Student: The target is a DUF4258 domain-containing protein from Leptolyngbyaceae.

Target sequence: MGFYLSKHAEQQLERRKIPSELLNSVLERPQQVIEQDDSTHIYQSQLRFENGRSYLLRVVVSAQTEPAIVMTVYKTNQISRYWRSE

Starting binder sequence: DEEDEEDDLIELIIRYAQELFKRYHSPELLEEADAFLIEADEAGTKEEIKKLAKKYMKILEEIVKKLES

Tutor: The structures and binding effects that follow, however believable, are all computed rather than measured.

Student: What does D34E + A40I do in the binder's second helix?

Tutor: It gives a large predicted loss, with no reliable bound structure, so the starting design remains the incumbent. D34 hydrogen-bonds to the target's H8 and T72 and lies against its Q12, while A40's backbone hydrogen-bonds to target R81. Longer glutamate may overshoot those partners, or isoleucine may crowd the backbone contact; this pair cannot tell us which.

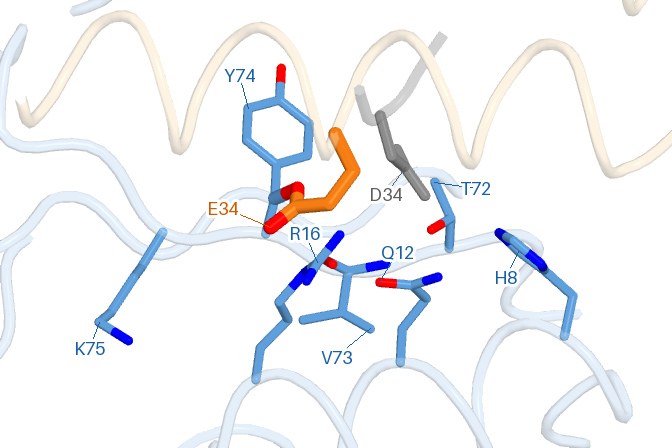
D34E near target H8, Q12 and T72, with the old side chain gray, the new one orange and target residues blue. Only one of the repeated predictions is pictured each time, with dashes for its possible hydrogen bonds; only those that persist from model to model count as bonds in the text.

Student: And I10V, in the first helix?

Tutor: Predicted binding is essentially unchanged, so I10 stays. Isoleucine rests against target R81; valine keeps that contact and adds target Y82, while binder E11 picks up target R58 and Y82. Either branched hydrophobic residue seems to serve.

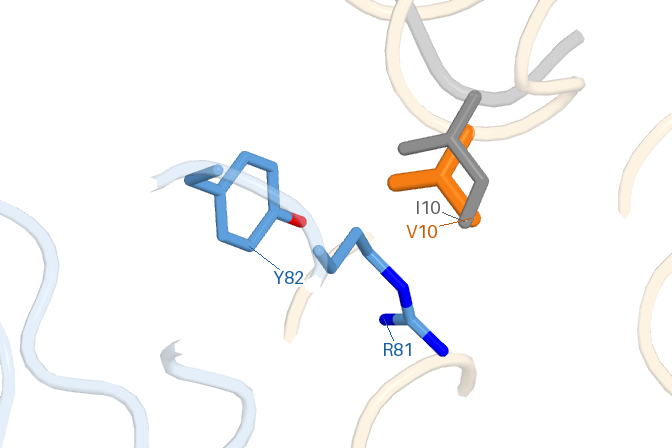
I10V beside target R81 and Y82.

Student: What about E3Q, near the start of that helix?

Tutor: The calculation is indifferent, and the incumbent stands. Neither side chain makes a lasting target contact, which may be why the charge matters little. Binder Q18 loses its packing on target V60 and M71, at no evident cost.

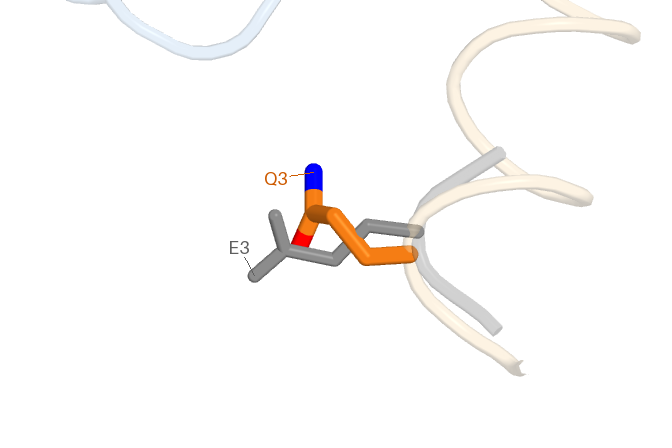
E3Q, with no target residue near enough to draw.

Student: How does P27D + L30N + D34S fare in the second helix?

Tutor: It is strongly disfavored by the calculation, which finds no dependable pose. P27 only grazes target H8, but L30 packs against the target's H8 and M71. Asparagine would make that hydrophobic contact polar, and serine would shorten D34's hydrogen-bonding reach. The effects cannot be separated here.

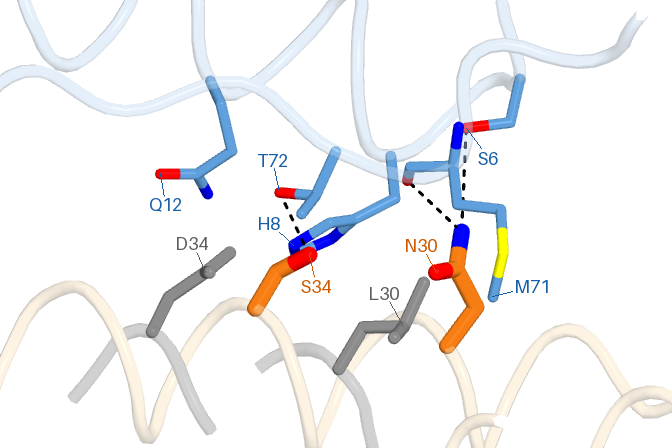
D34S and L30N near target H8, Q12, M71 and T72.

Student: What happens with E11G in the first helix?

Tutor: It is predicted to weaken binding greatly, leaving no credible complex. E11 hydrogen-bonds to target Q36. Glycine cannot make that side-chain bond and also tends to destabilize helices, so both effects may contribute.

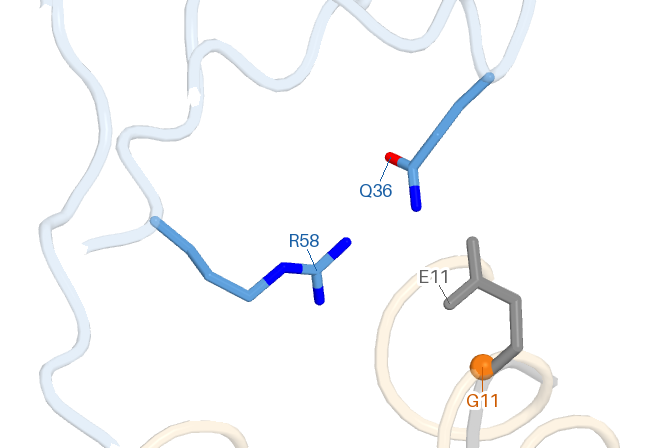
E11G near target Q36 and R58.

Student: And L30Y?

Tutor: A large predicted loss follows, and the binder has no settled placement. Leucine fits against the target's H8 and M71. Tyrosine offers more surface, but its rigid ring and hydroxyl probably do not fit the same space.

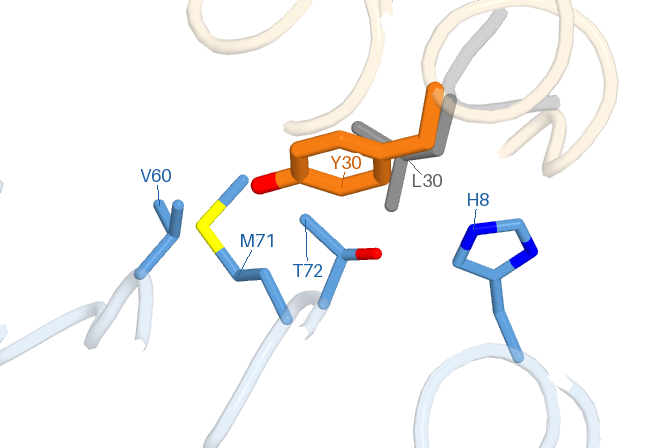
L30Y near target H8, V60, M71 and T72.

Student: What about the next residue along, with E31M?

Tutor: The calculation strongly disfavors it and gives no trustworthy pose. E31 lies against target H8. Methionine could pack too, so that contact hardly explains the result. Perhaps the carboxylate matters beside this polar, partly basic stretch of target helix.

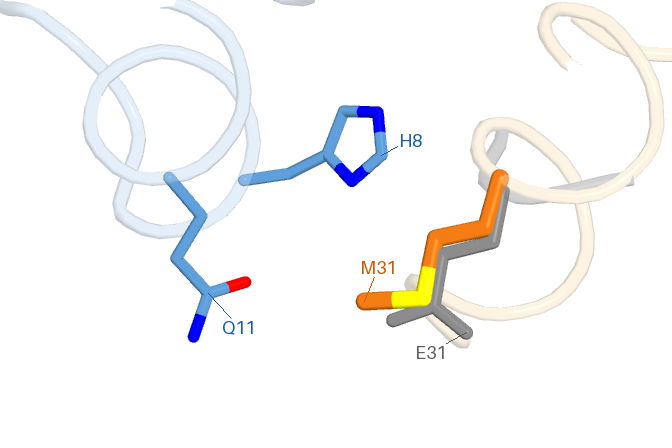
E31M near target H8 and Q11.

Student: What does F21D do in the first helix?

Tutor: Binding is predicted to weaken sharply, with no convincing docked structure. F21 rests on target M71. Aspartate would put a short, charged group against a greasy side chain, probably losing the packing and paying to shed water.

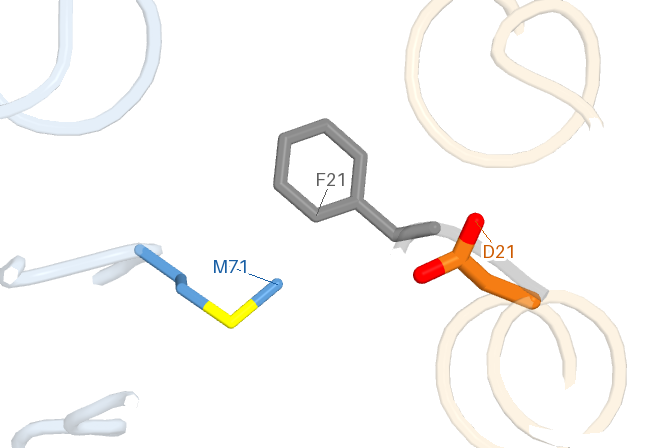
F21D beside target M71.

Student: And E31Q + I38V, both in the second helix?

Tutor: This mutant brings a large predicted loss and no reliable pose. Glutamine keeps the shape E31 presents to target H8 but removes its charge. Valine trims I38, which only brushes the target's R16 and Y74. Together with E31M, this suggests the charge matters, though I38V may contribute.

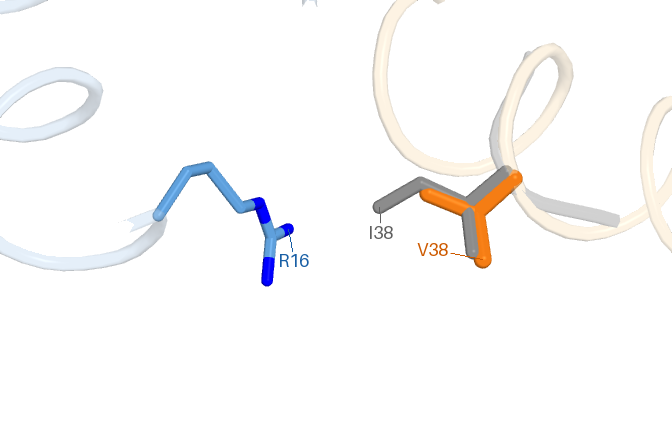
I38V beside target R16.

Student: How about K22A, late in the first helix?

Tutor: It is heavily disfavored by the calculation, and the bound arrangement becomes uncertain. K22 forms a salt bridge with target D37, hydrogen-bonds to the target's S39 and T40, and lies against its Q64. Alanine has neither the reach nor the donor group for that polar patch.

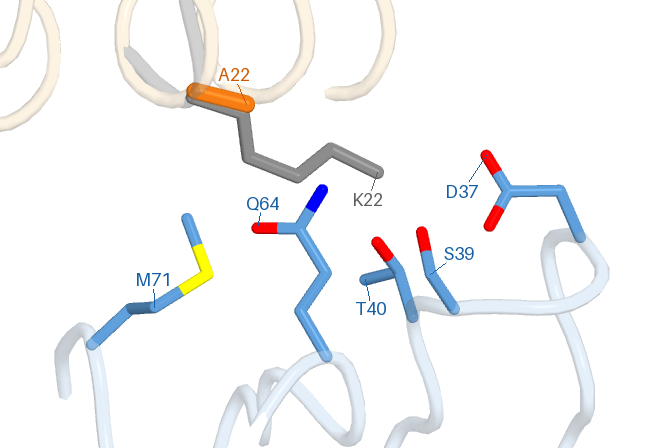
K22A near target D37, S39, T40 and Q64.

Student: What comes of R15N + L37F + A40Y, spread over the first two helices?

Tutor: Much weaker binding is predicted, without a credible pose. Binder R15 hydrogen-bonds to the backbone of target Q36, which asparagine may be too short to reach. L37 packs against target Y74, and both L37 and A40 make backbone hydrogen bonds that larger rings could push apart. No single culprit emerges, and the starting design is still the incumbent.

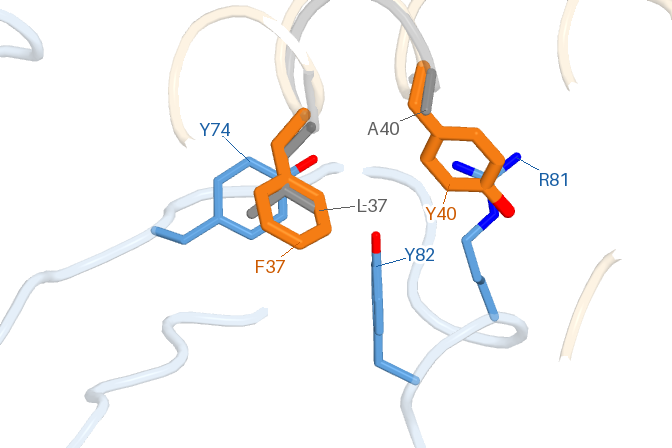
A40Y and L37F near target Y74, R81 and Y82.

Student: And D1S + D7A + P27D?

Tutor: That is a predicted gain, and it becomes the incumbent. Position 1, at the binder's tip, has no lasting contact either way, and D27 grazes target H8 as proline did. In the first helix, A7 keeps D7's packing on target R81 but gives up the salt bridge. Binder E3 gains a hydrogen bond to target S80, while K22 loses its bridge to target D37. Alanine's preference for helices might help, but the contacts do not clearly explain the gain.

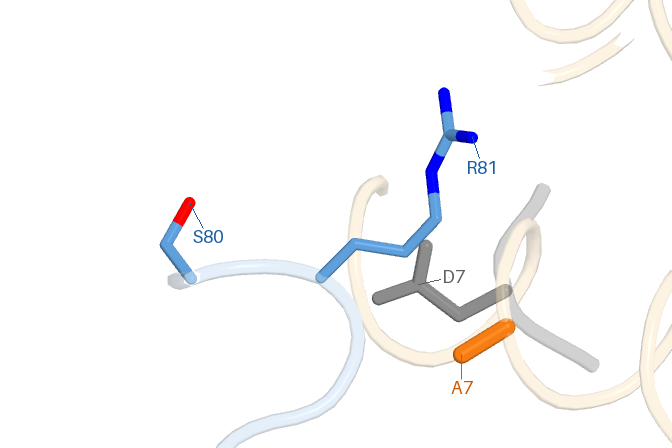
D7A near target S80 and R81.

Student: What does F21Y do on that background?

Tutor: It is predicted to strengthen binding and is carried forward. In the incumbent, F21 has only slight contact with target M71; tyrosine packs against it, and binder K22 regains its salt bridge to target D37. Set beside F21D, this suggests that the methionine suits an aromatic partner, with room for a hydroxyl.

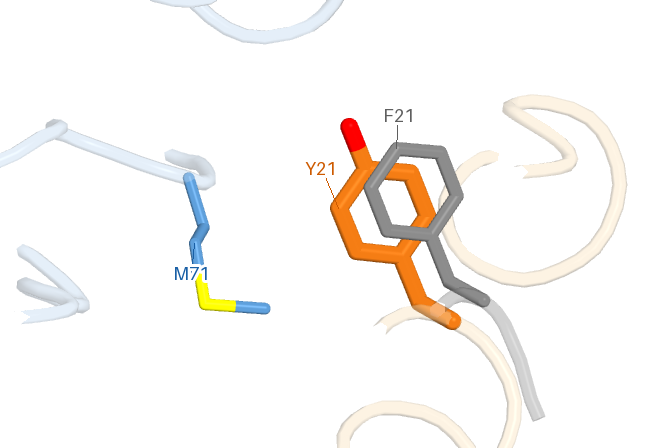
F21Y beside target M71.

Student: How does Q18G + I38H fare?

Tutor: The calculation favors it, so both substitutions are kept. In the first helix, Q18 packs on target M71, which glycine hardly reaches. In the second, H38 loses isoleucine's faint contact with target R16. Elsewhere, binder I14 now meets target V60, and K22 trades its salt bridge for contacts with the target's S39 backbone and S62. Removing glutamine may let the helix settle closer, but neither substitution is tested alone.

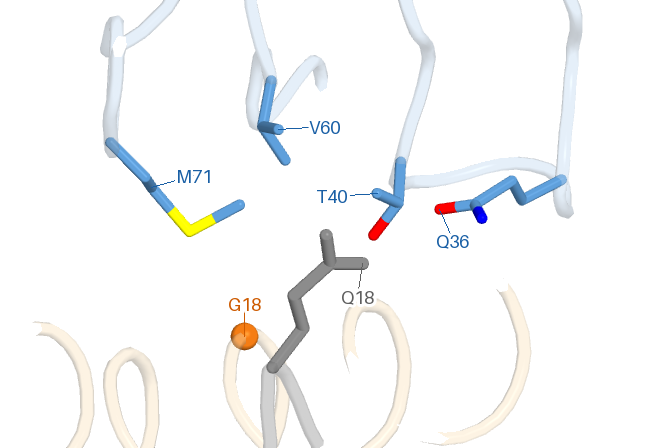
Q18G near target Q36, T40, V60 and M71.

Student: What about L30I + L37F + A40N in the second helix?

Tutor: The result is a large predicted loss with no dependable complex, so the incumbent stays. Isoleucine changes the branching that L30 presents to target H8 and M71. The other substitutions enlarge residues whose backbones hydrogen-bond to target Y74 and R81. Crowding is plausible, though the blame cannot be assigned.

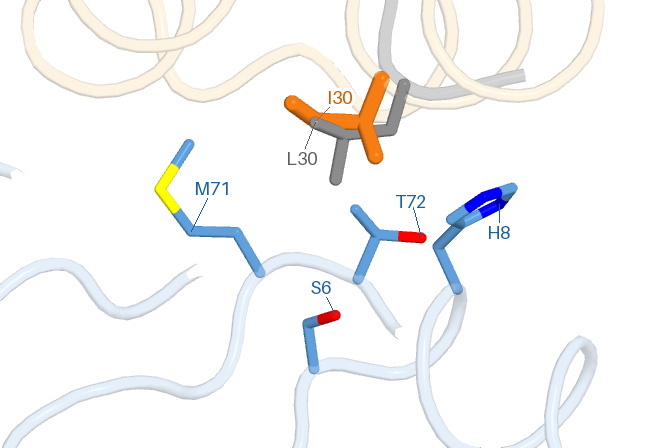
L30I near target S6, H8, M71 and T72.

Student: And R15Q + D41N + I49R, one in each helix?

Tutor: It is predicted to weaken binding severely, with no secure pose, and is set aside. Binder R15 packs on target Q36, and I49 just brushes target R81. D41 hydrogen-bonds to the target's Y74, T76 and Q78 and forms a salt bridge with its R81. Neutralizing D41 while placing an arginine near that same target arginine could turn attraction into repulsion, although R15Q may also matter.

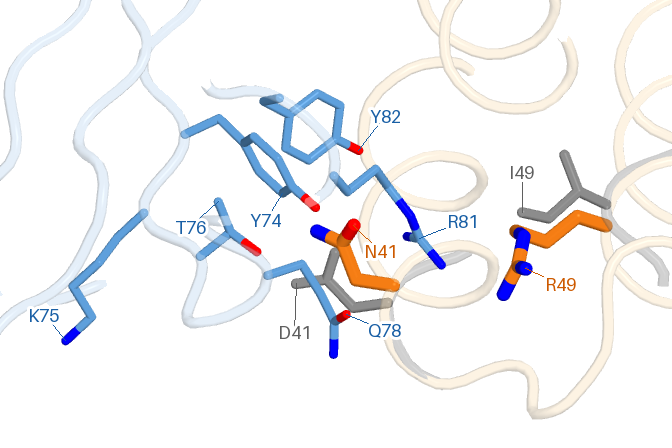
D41N and I49R near target Y74, T76, Q78 and R81.

Student: What happens with K22R?

Tutor: It yields a predicted gain and takes over as the incumbent. Arginine keeps lysine's hydrogen bonds to the target's S39 backbone and T40, and adds one to its S62. It packs against target S39 in place of bonding to that side chain, and leaves target M71. Binder E3 and A7 also gain packing on target R81 and Y82, respectively. The broad guanidinium group probably suits this cluster of acceptors, which alanine could not reach.

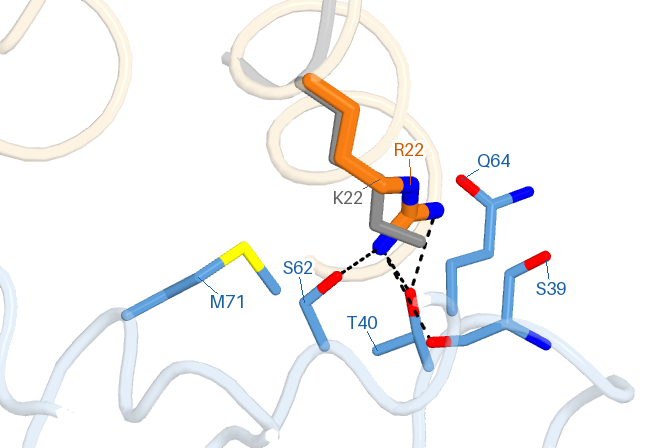
K22R among target S39, T40, S62, Q64 and M71.

Student: And E3Q + A33L + D34S?

Tutor: This mutant is favored by the calculation and is kept. Q3 retains glutamate's contacts with target S80 and R81. In the second helix, L33 lightly touches target M71 and T72, where alanine had no lasting contact. S34 gives up aspartate's hydrogen bonds to target H8 and T72 for one to target Q12. Binder I14 gains packing on target I42, while E11 loses a salt bridge to target R58.

No substitution can take sole credit: E3Q was neutral earlier, before position 3 engaged the target. Since P27D and D34S both now appear in favored mutants, L30N is the likeliest cause of their earlier predicted loss, though the backgrounds differ.

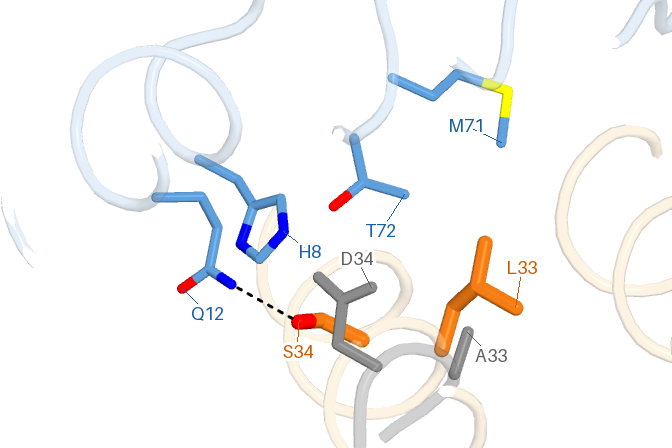
D34S and A33L near target H8, Q12, M71 and T72.

Student: Which design is best overall?

Tutor: This incumbent, with a confidently modelled interface and a large predicted gain over the start. It carries D1S + E3Q + D7A + Q18G + F21Y + K22R + P27D + A33L + D34S + I38H.

Final sequence: SEQDEEADLIELIIRYAGELYRRYHSDELLEELSAFLHEADEAGTKEEIKKLAKKYMKILEEIVKKLES

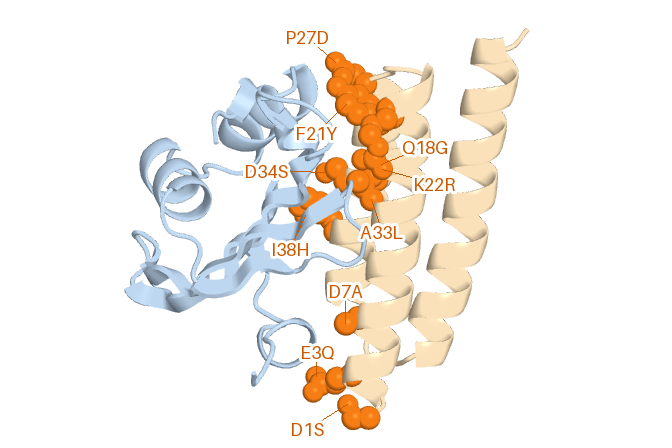
The final complex, with the target pale blue, the binder pale orange and side chains that differ from the start as orange spheres.

Student: What does this target want from a binder?

Tutor: The predictions favor hydrophobic packing bordered by well-placed polar groups. Target M71 is best served by an aromatic at binder position 21, preferably tyrosine, and leucine at 30. Binder I14 covers target I42 and V60, and either isoleucine or valine works at 10, by target R81.

Around these, they favor a long, positive hydrogen-bond donor at binder position 22, preferably arginine, for the target's S39, T40 and S62. They also favor glutamates at 11 and 31: in the final model, E11 engages target Q36 and R84, and E31 engages target H8 and R15. Binder R15, L37, A40 and D41 look worth keeping, though they are only ever changed in combination. Position 34 can take serine, at least alongside L33.

The predictions disfavor aspartate at binder position 21, tyrosine at 30, glycine at 11, alanine at 22 and an uncharged residue at 31. More tentatively, avoid extra bulk at 37 and 40, where the binder's backbone comes close to the target.